# Reading a minibinder interface on an ArsR-type protein

The target is an HTH arsR-type domain-containing protein from Actinomycetota, possibly one domain of it: MSIKPVVTQNTTAMTPGSDEGTFPTGPVAGVQQLLVALADPVRLEMVRRLRNTGVPMACAQLYDGINKSTATHHFKTLREAGITERLVIDGQTHQRLRADEVDAAVPGLLDSIVDSANREATARVGS

The starting design is a 64-residue minibinder: DNIIRALADIDPKTTFEEYRKIMKKRAKEYGFKLLIIKQISEKIAWSIVKKDGIIYYHRIRFLN

This is the structural model for those sequences.
């Protein structure tokens, strides 16, 4: 089955939504820039959350314990690498993981990295 | 939920132009709002729809 609907959790509506938009995106960067973009623990965690949920997420859902300005720089780094794209949904900025696009450019990269990050997170909790 | 069924029942043996037309028609028929629709390759598109305060993300791979 190639069709799979995915439900995004409704964010709290602030005002009745305006139409949202997408922004121009460039190609996925070369492998060196992809690796540099993913080498930061904050950015790796952002990508892990996006891949695990499989849906765009509001920016505030992608970080903890850092300020918005710092998070904005991380989002920019991921966008410039072509790993994510920015969306506006209901007047609120979201990040979408460009999983299909990255997989087309470097097959298996995201899944390998996210699987490893998930295993590290599970080992930290113990069982 | 009839929104999930309305999205899941779309025949992937179609094109992006037909997918876009189907989504607009179903938005009217099922009473949802089509917020974003974007093609990312010849074979892959996604859309964002909203109904009753709930936002849905639909991704489709075409079989043509």
């Amino acid at each position: 089955m190639s069709i799979k609907p995915v439900v995004t959790q409704n964010t709290t509506a602030m005002t009745p939504g305006s139409d949202e938009g997408t922004f121009p995106t460039g190609p996925v960067a070369g492998v060196q820039q992809l690796l540099v973009a993913l080498a930061d623990p904050v950015r790796l965690e952002m990508v892990r959350r996006l891949r695990n949920t499989g849906v765009p997420m509001a920016c505030a859902q992608l970080y903890d314990g850092i300020n918005k300005s710092t998070a904005t720089h991380h989002f920019k780094t991921l966008r410039e690498a072509g790993i994510t794209e920015r969306l506006v949904i209901d007047g609120q900025t979201h990040q979408r993981l460009r999983a299909d696009e990255v997989d087309a450019a470097v097959p298996g990269l995201l899944d390998s990295i996210v699987d490893s990050a998930n295993r590290e997170a599970t080992a930290r909790v113990g069982s | 939920d009839n929104i999930i069924r309305a999205l899941a029942d779309i025949d992937p043996k179609t094109t992006f132009e037909e997918y876009r037309k189907i989504m607009k028609k179903r938005a009217k028929e099922y009473g949802f709002k089509l917020l974003i629709i974007k093609q990312i390759s010849e074979k892959i598109a996604w859309s964002i729809v909203k109904k009753d305060g709930i936002i849905y993300y639909h991704r489709i791979r075409f079989l043509n």

The binder's second, third and fourth strands face the target's strand residues Glu85, Leu87, Ile89 and Arg96. Around them lie the target's helical Asp100 and Glu101 and loop residues including Thr22, Val55, Pro56 and Asp90.

All structures and outcomes here are computed predictions, and none has been measured. Each variant is made from the best design so far and compared with it. Changes always refer to binder residues.

## The central strands

Problem: How does p.Ile4Met + p.Ile36Asn + p.Lys38Tyr + p.Tyr57Ile fare? Ile4 has no lasting contact, Ile36 rests on target Thr22, and Lys38 forms a salt bridge with target Glu85. Tyr57 lies against target Val55 and Pro56, hydrogen-bonds to Arg96 and pairs its backbone with Val6.

Solution: It underperforms in silico by a wide margin, with no reliable binding position predicted. Removing a charge pair and an aromatic contact could each hurt, but the changes cannot be separated.

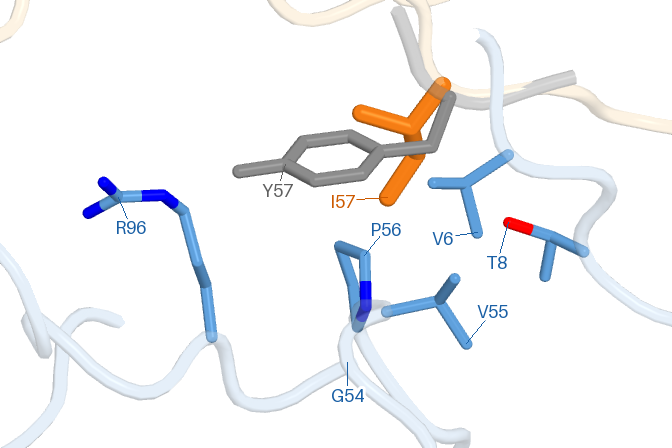
The change p.Tyr57Ile is overlaid on the earlier pose near target Val55, Pro56 and Arg96, with the old side chain gray, the new one orange and target residues blue. The close-ups each come from a single predicted structure, whose polar contacts are dashed; a bond that most other predictions lack is treated as absent in the text.

Problem: What follows from p.Ile4Val + p.Pro12Phe + p.Tyr56Trp + p.Tyr57Glu? Ile4 and Pro12 have no regular partners, Tyr56 grazes target Val6, and Tyr57 meets target Val6, Val55, Pro56 and Arg96.

Solution: The variant underperforms in silico. The binder moves, setting Trp56 against target Lys4 and Pro5. Glu57 keeps target Val55 and pairs its backbone with Lys4, but loses Pro56 and Arg96, while binder Ile36 and Ile40 lose their partners. The new contacts near the target's N-terminus apparently fail to compensate.

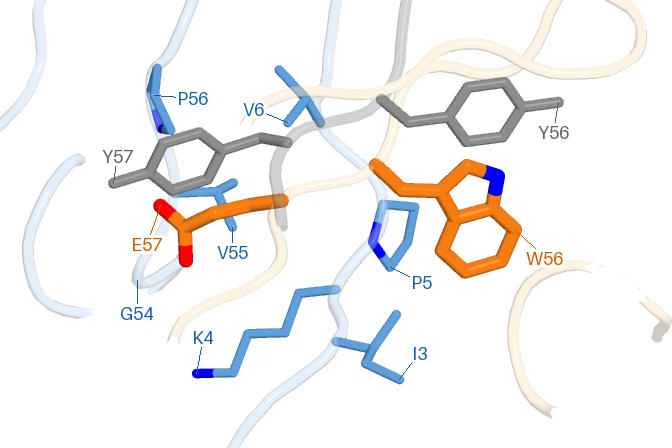
The changes p.Tyr57Glu and p.Tyr56Trp appear with target Lys4, Pro5, Val55 and Pro56.

Problem: Trp46, in the third strand, lies against target Leu87 and Arg96. What does p.Trp46Phe do?

Solution: It outperforms the starting design in silico and is carried forward. Phe46 keeps both partners, and in the adjusted pose binder Ile36 reaches target Leu87 and Ile40 reaches target Arg96. The smaller ring probably lets its neighbours settle closer.

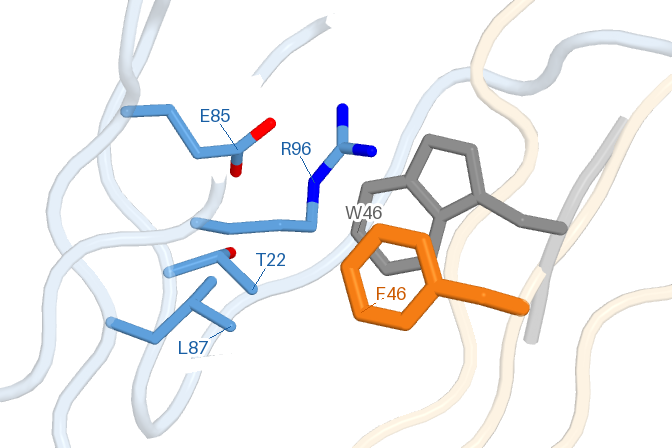
The change p.Trp46Phe is shown beside target Leu87 and Arg96.

Problem: Ile44, in the same strand, presses against target Asp100. How does p.Ile44Asn compare?

Solution: This variant underperforms in silico. Asn44 only brushes target Asp100, and binder Ile40 loses target Arg96 as the binder repositions, despite added contacts with target Val6 and Thr8. Isoleucine's branched, nonpolar shape may support this edge better.

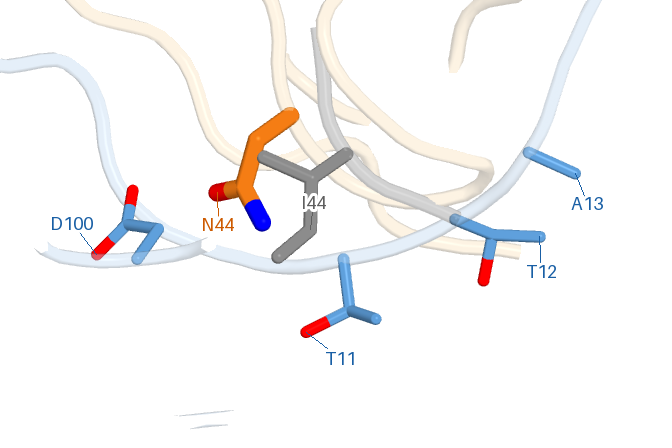
The change p.Ile44Asn is shown near target Ala13 and Asp100.

Problem: What happens with p.Ile40Asp, given that the second strand's Ile40 touches target Arg96 and Glu101?

Solution: It underperforms heavily in silico, and the complex cannot be modelled with confidence. Aspartate likely sacrifices nonpolar contact while bringing negative charge close to target Asp100 and Glu101.

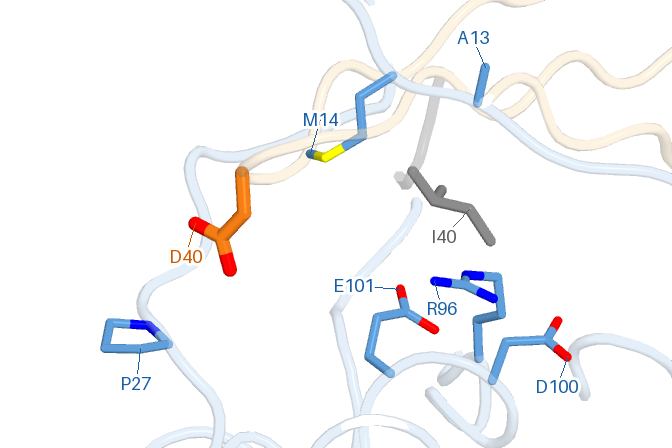
The change p.Ile40Asp is overlaid on the earlier pose near target Arg96, Asp100 and Glu101.

## The charged rim and its surroundings

Problem: Phe62 sits in the binder's tail without a regular target partner. What is the effect of p.Phe62Leu?

Solution: The variant roughly matches the best design so far in silico and is not kept. Leu62 also stays clear of the target. Elsewhere, contacts with target Val6 and Thr8 appear while those of binder Ile36 with target Gly21 and Thr22 disappear, perhaps an even trade.

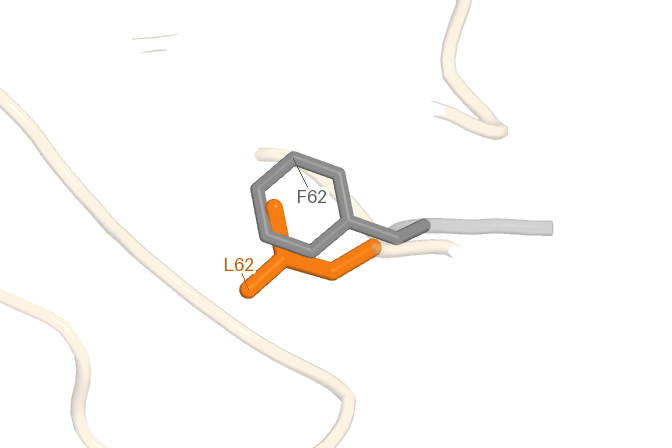
The change p.Phe62Leu is shown with the old binder overlaid on the new pose and no target residue nearby.

Problem: How does p.Lys38Tyr + p.Ile48Val + p.Gly53Gln + p.Ile55Leu perform? Lys38 meets target Thr22 and Glu85, and Ile48 and Ile55 cover target Ile89. Ile55 also pairs its backbone with target Val6, while Gly53 has no partner.

Solution: In silico it underperforms severely, leaving the binder's placement uncertain. Losing the salt bridge and reshaping the cover over target Ile89 are both plausible causes.

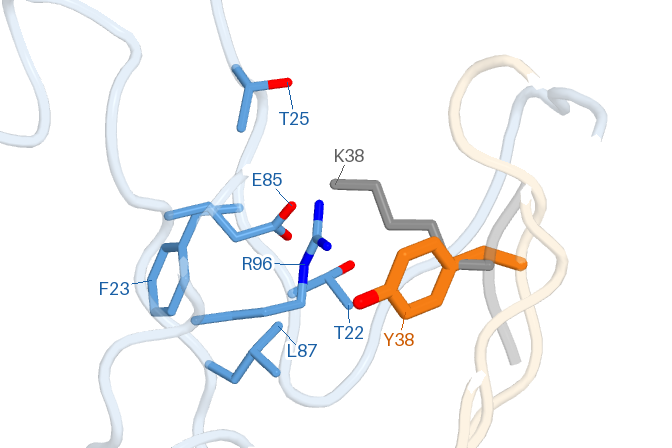
The change p.Lys38Tyr is overlaid on the earlier pose near target Thr22 and Glu85.

Problem: Arg59, in the fourth strand, forms a salt bridge with target Asp100. What comes of p.Arg59Trp?

Solution: It underperforms by a large margin in silico, with no dependable docked structure. A bulky, neutral ring cannot balance the aspartate's charge, which suggests that the pairing matters.

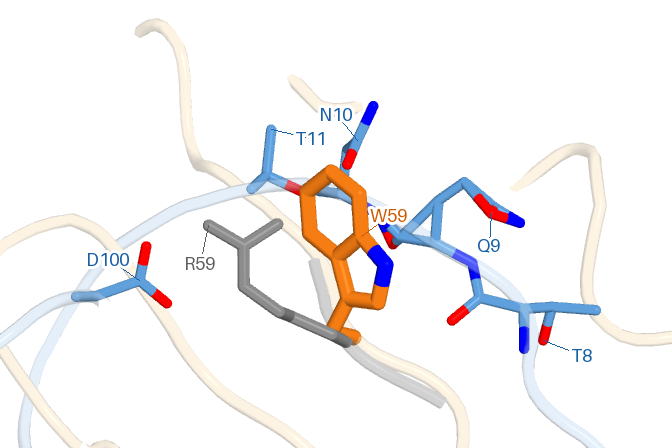
The change p.Arg59Trp is overlaid on the earlier pose near target Asn10 and Asp100.

Problem: Leu35, in the second strand, now only skims target Glu20, Ile89 and Asp90. How does p.Leu35Arg fare?

Solution: It performs about equally in silico, so Leu35 stays. Arg35 forms a salt bridge with target Asp90, which may add little because binder Lys50 already pairs with that charge.

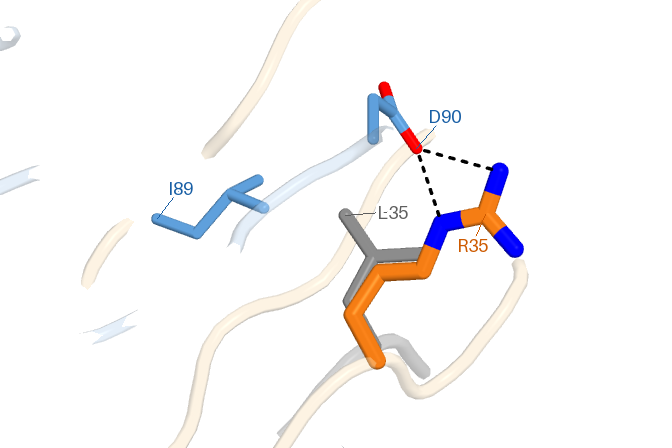
The change p.Leu35Arg is shown beside target Ile89 and Asp90.

Problem: Met23 lies in the binder's helix and has no lasting target contact. What does p.Met23Ile do?

Solution: The variant outperforms the best design so far in silico and replaces it. The pose adjusts, but Ile23 makes no target contact either, so the contacts do not explain the gain. An effect on the binder's own packing is possible.

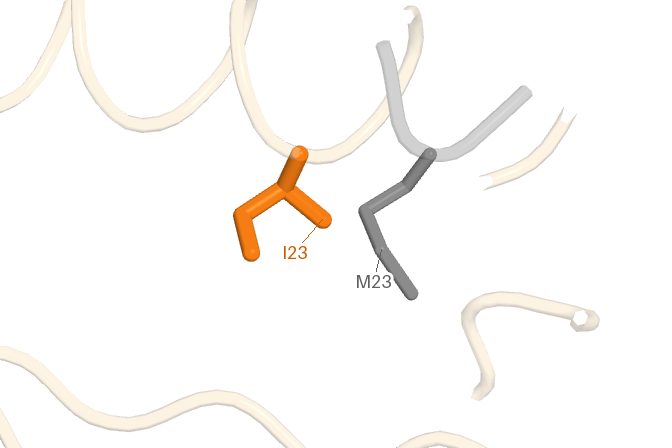
The change p.Met23Ile is shown with no target residue close enough to draw.

Problem: Lys38 rests on target Thr22 and pairs with Glu85. What results from p.Lys38Val?

Solution: It underperforms sharply in silico, and no convincing complex emerges. Valine has neither lysine's reach nor its charge. A lost salt bridge would also fit the tyrosine variants at this position.

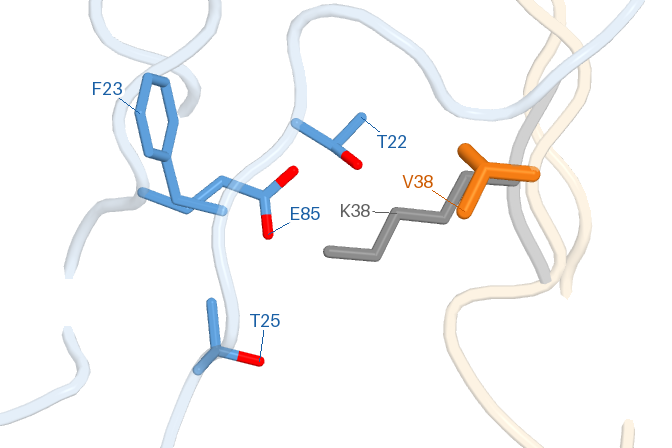
The change p.Lys38Val is overlaid on the earlier pose near target Thr22 and Glu85.

Problem: Lys51 ends the third strand and has no regular target partner. How does p.Lys51Arg compare?

Solution: In silico, it underperforms. Arg51 likewise stays off the target, while a shift lets binder Tyr57 regain its backbone hydrogen bond with target Val6. These contacts leave the decline unexplained.

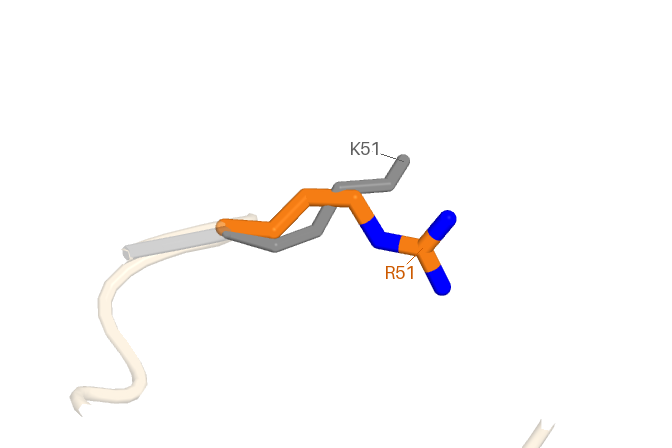
The change p.Lys51Arg is shown with the old binder overlaid on the new pose and no target residue nearby.

Problem: Neighbouring Lys50 lies against target Asp90 and forms a salt bridge with it. What about p.Lys50Ile?

Solution: The variant underperforms greatly in silico and cannot be placed reliably. Isoleucine probably leaves the target's carboxylate facing a nonpolar group with nothing to offset its charge.

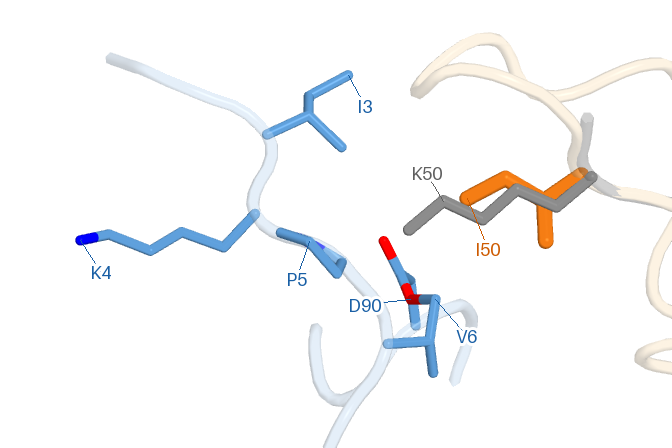
The change p.Lys50Ile is overlaid on the earlier pose near target Val6 and Asp90.

## The sheet face and the N-terminal segment

Problem: How does p.Lys24Leu + p.Ile36Leu + p.Ile40Thr + p.Phe46Ser fare? Helical Lys24 has no partner. Ile36 touches target Gly21, Thr22 and Leu87, Ile40 touches target Arg96 and Glu101, and Phe46 covers target Leu87 and Arg96.

Solution: It underperforms drastically in silico, without a trustworthy pose. Smaller polar residues at 40 and 46 plausibly strip the cover from target Leu87 and Arg96, though no single change can be blamed.

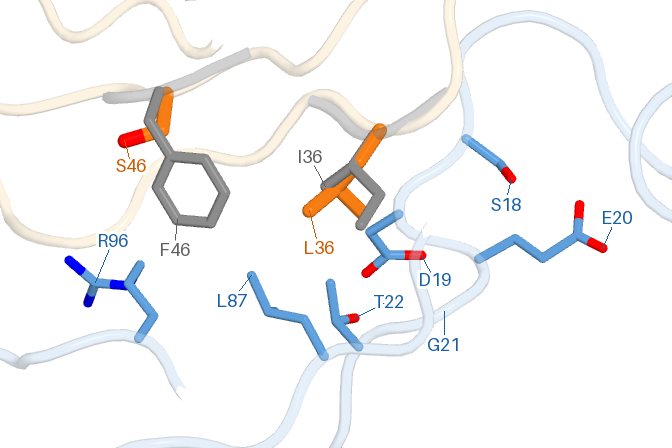
The changes p.Ile36Leu and p.Phe46Ser are overlaid on the earlier pose near target Thr22, Leu87 and Arg96.

Problem: Loop residues Leu7, Ala8 and Asp9 have no lasting target contacts, and helical Arg20 grazes target Ser18. What follows from p.Leu7Thr + p.Ala8Leu + p.Asp9Glu + p.Arg20Lys?

Solution: This variant outperforms the best design so far in silico, and all four changes are kept. None of the new residues holds a target contact. However, binder Asp1 now hydrogen-bonds to target His94, and binder Ile3 settles against target Val55 and Pro56. Together the changes may reposition the binder's N-terminal strand.

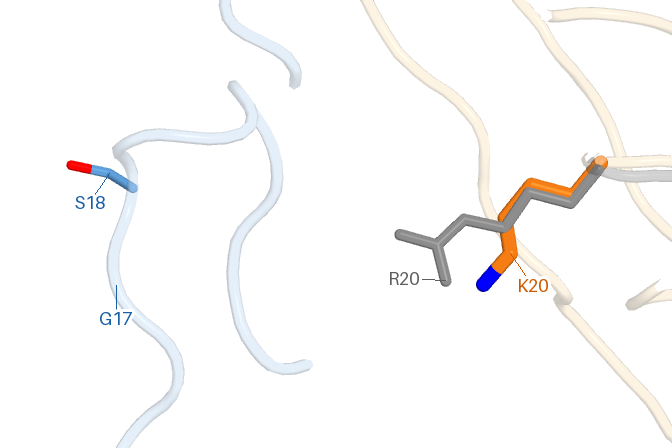
The change p.Arg20Lys is shown near target Gly17 and Ser18.

Problem: With Asp1 hydrogen-bonded to target His94, what does p.Asp1Ser do?

Solution: It comes out about level in silico and is not adopted. Ser1 lightly touches target Ala58, Gln92 and His94, and binder Ile36 loses target Gly21. The terminal hydrogen bond therefore seems dispensable.

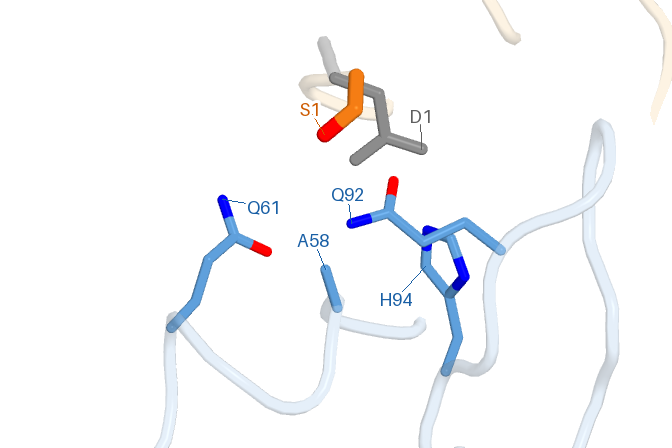
The change p.Asp1Ser is shown with target Ala58, Gln92 and His94.

Problem: How does p.Ile40Asn + p.Ile44Asn + p.Lys50Tyr + p.Arg59Asn perform? Ile40 touches target Arg96 and Glu101, and Ile44 touches target Asp100. Lys50 and Arg59 pair with target Asp90 and Asp100, respectively.

Solution: It underperforms in silico by a wide margin, with no credible binding arrangement. Charge pairs and nonpolar contacts are removed together, so several losses probably combine. Each position also suffers when changed alone.

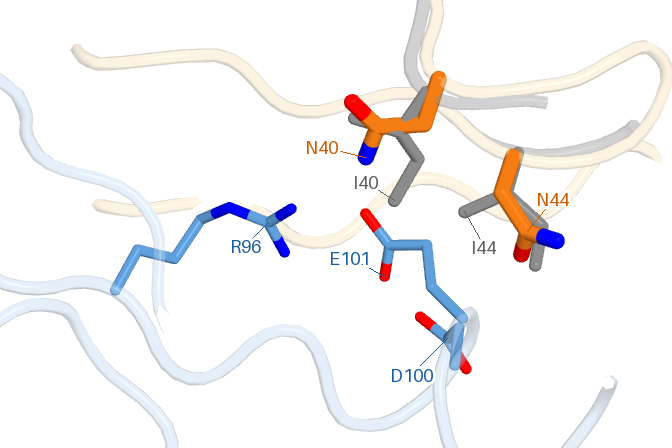
The changes p.Ile40Asn and p.Ile44Asn are overlaid on the earlier pose near target Arg96, Asp100 and Glu101.

Problem: Ile48, in the third strand, lies against target Ile89. What is the effect of p.Ile48Lys?

Solution: The variant underperforms steeply in silico, and its position on the target is unresolved. Lysine likely puts a charge into a nonpolar patch that suits isoleucine's shape.

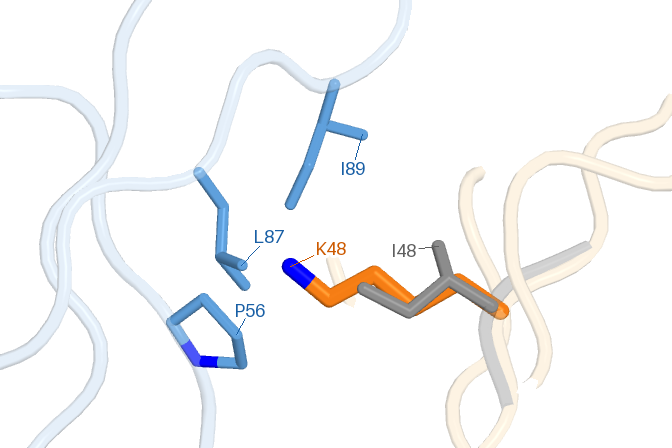
The change p.Ile48Lys is overlaid on the earlier pose near target Pro56, Leu87 and Ile89.

Problem: What results from p.Asp1His + p.Ile40Lys + p.Phe46Ala + p.Ile48Phe? Asp1 bonds to target His94, Ile40 meets target Arg96 and Glu101, Phe46 covers target Leu87 and Arg96, and Ile48 touches target Ile89.

Solution: In silico it underperforms severely, yielding no well-defined complex. Alanine could leave a gap, phenylalanine could crowd target Ile89, and lysine could repel target Arg96, but their effects are not separable.

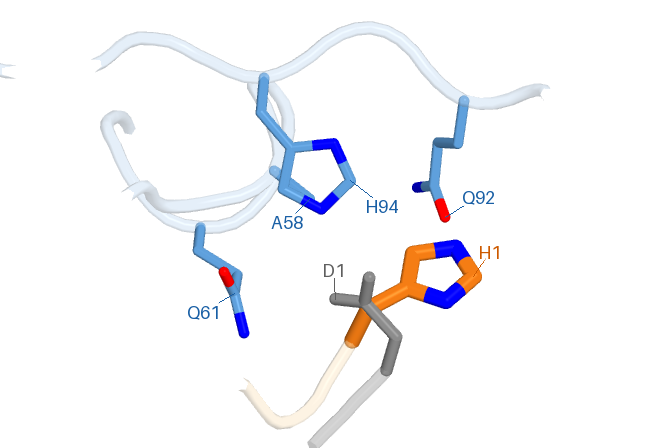
The change p.Asp1His is overlaid on the earlier pose near target Gln92 and His94.

## The interface as a whole

The best design overall carries p.Leu7Thr + p.Ala8Leu + p.Asp9Glu + p.Arg20Lys + p.Met23Ile + p.Trp46Phe. It far outperforms the starting design in silico, and its interface is predicted with confidence.

Its sequence is: DNIIRATLEIDPKTTFEEYKKIIKKRAKEYGFKLLIIKQISEKIAFSIVKKDGIIYYHRIRFLN

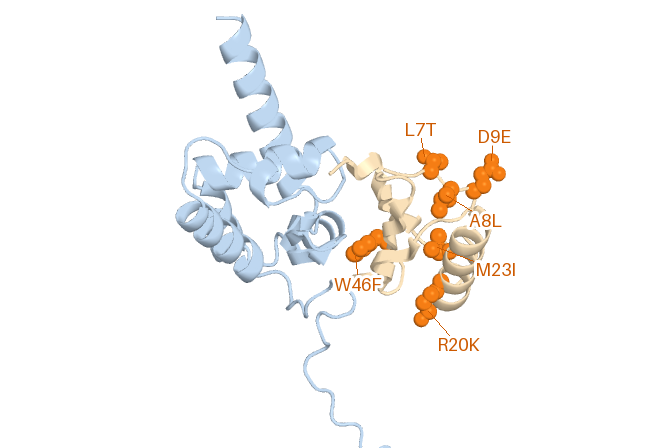
The whole final complex shows the target in pale blue, the binder in pale orange and the side chains that differ from the start as orange spheres.

The predictions favor a nonpolar sheet face ringed by positive charges. At the centre, phenylalanine suits binder position 46 better than tryptophan does, covering target Leu87 and Arg96. Isoleucine is favored at 40 against target Arg96 and Glu101, at 44 against target Asp100, and at 48 against target Ile89. Binder Ile36, Ile55 and Tyr57 extend this face, although none is changed in isolation.

Around the rim, the predictions favor long, positive side chains: binder Lys38 for target Glu85, Lys50 for target Asp90, and Arg59 for target Asp100, which binder Arg61 also pairs with. Positions 1, 35 and 62 tolerate the single changes tried, while changes away from the interface can help or hurt, perhaps by altering the pose.

The predictions argue against neutral replacements at 38, 50 and 59, and against polar or charged residues at 40, 44 and 48. They show no benefit from giving target Asp90 an extra charged partner.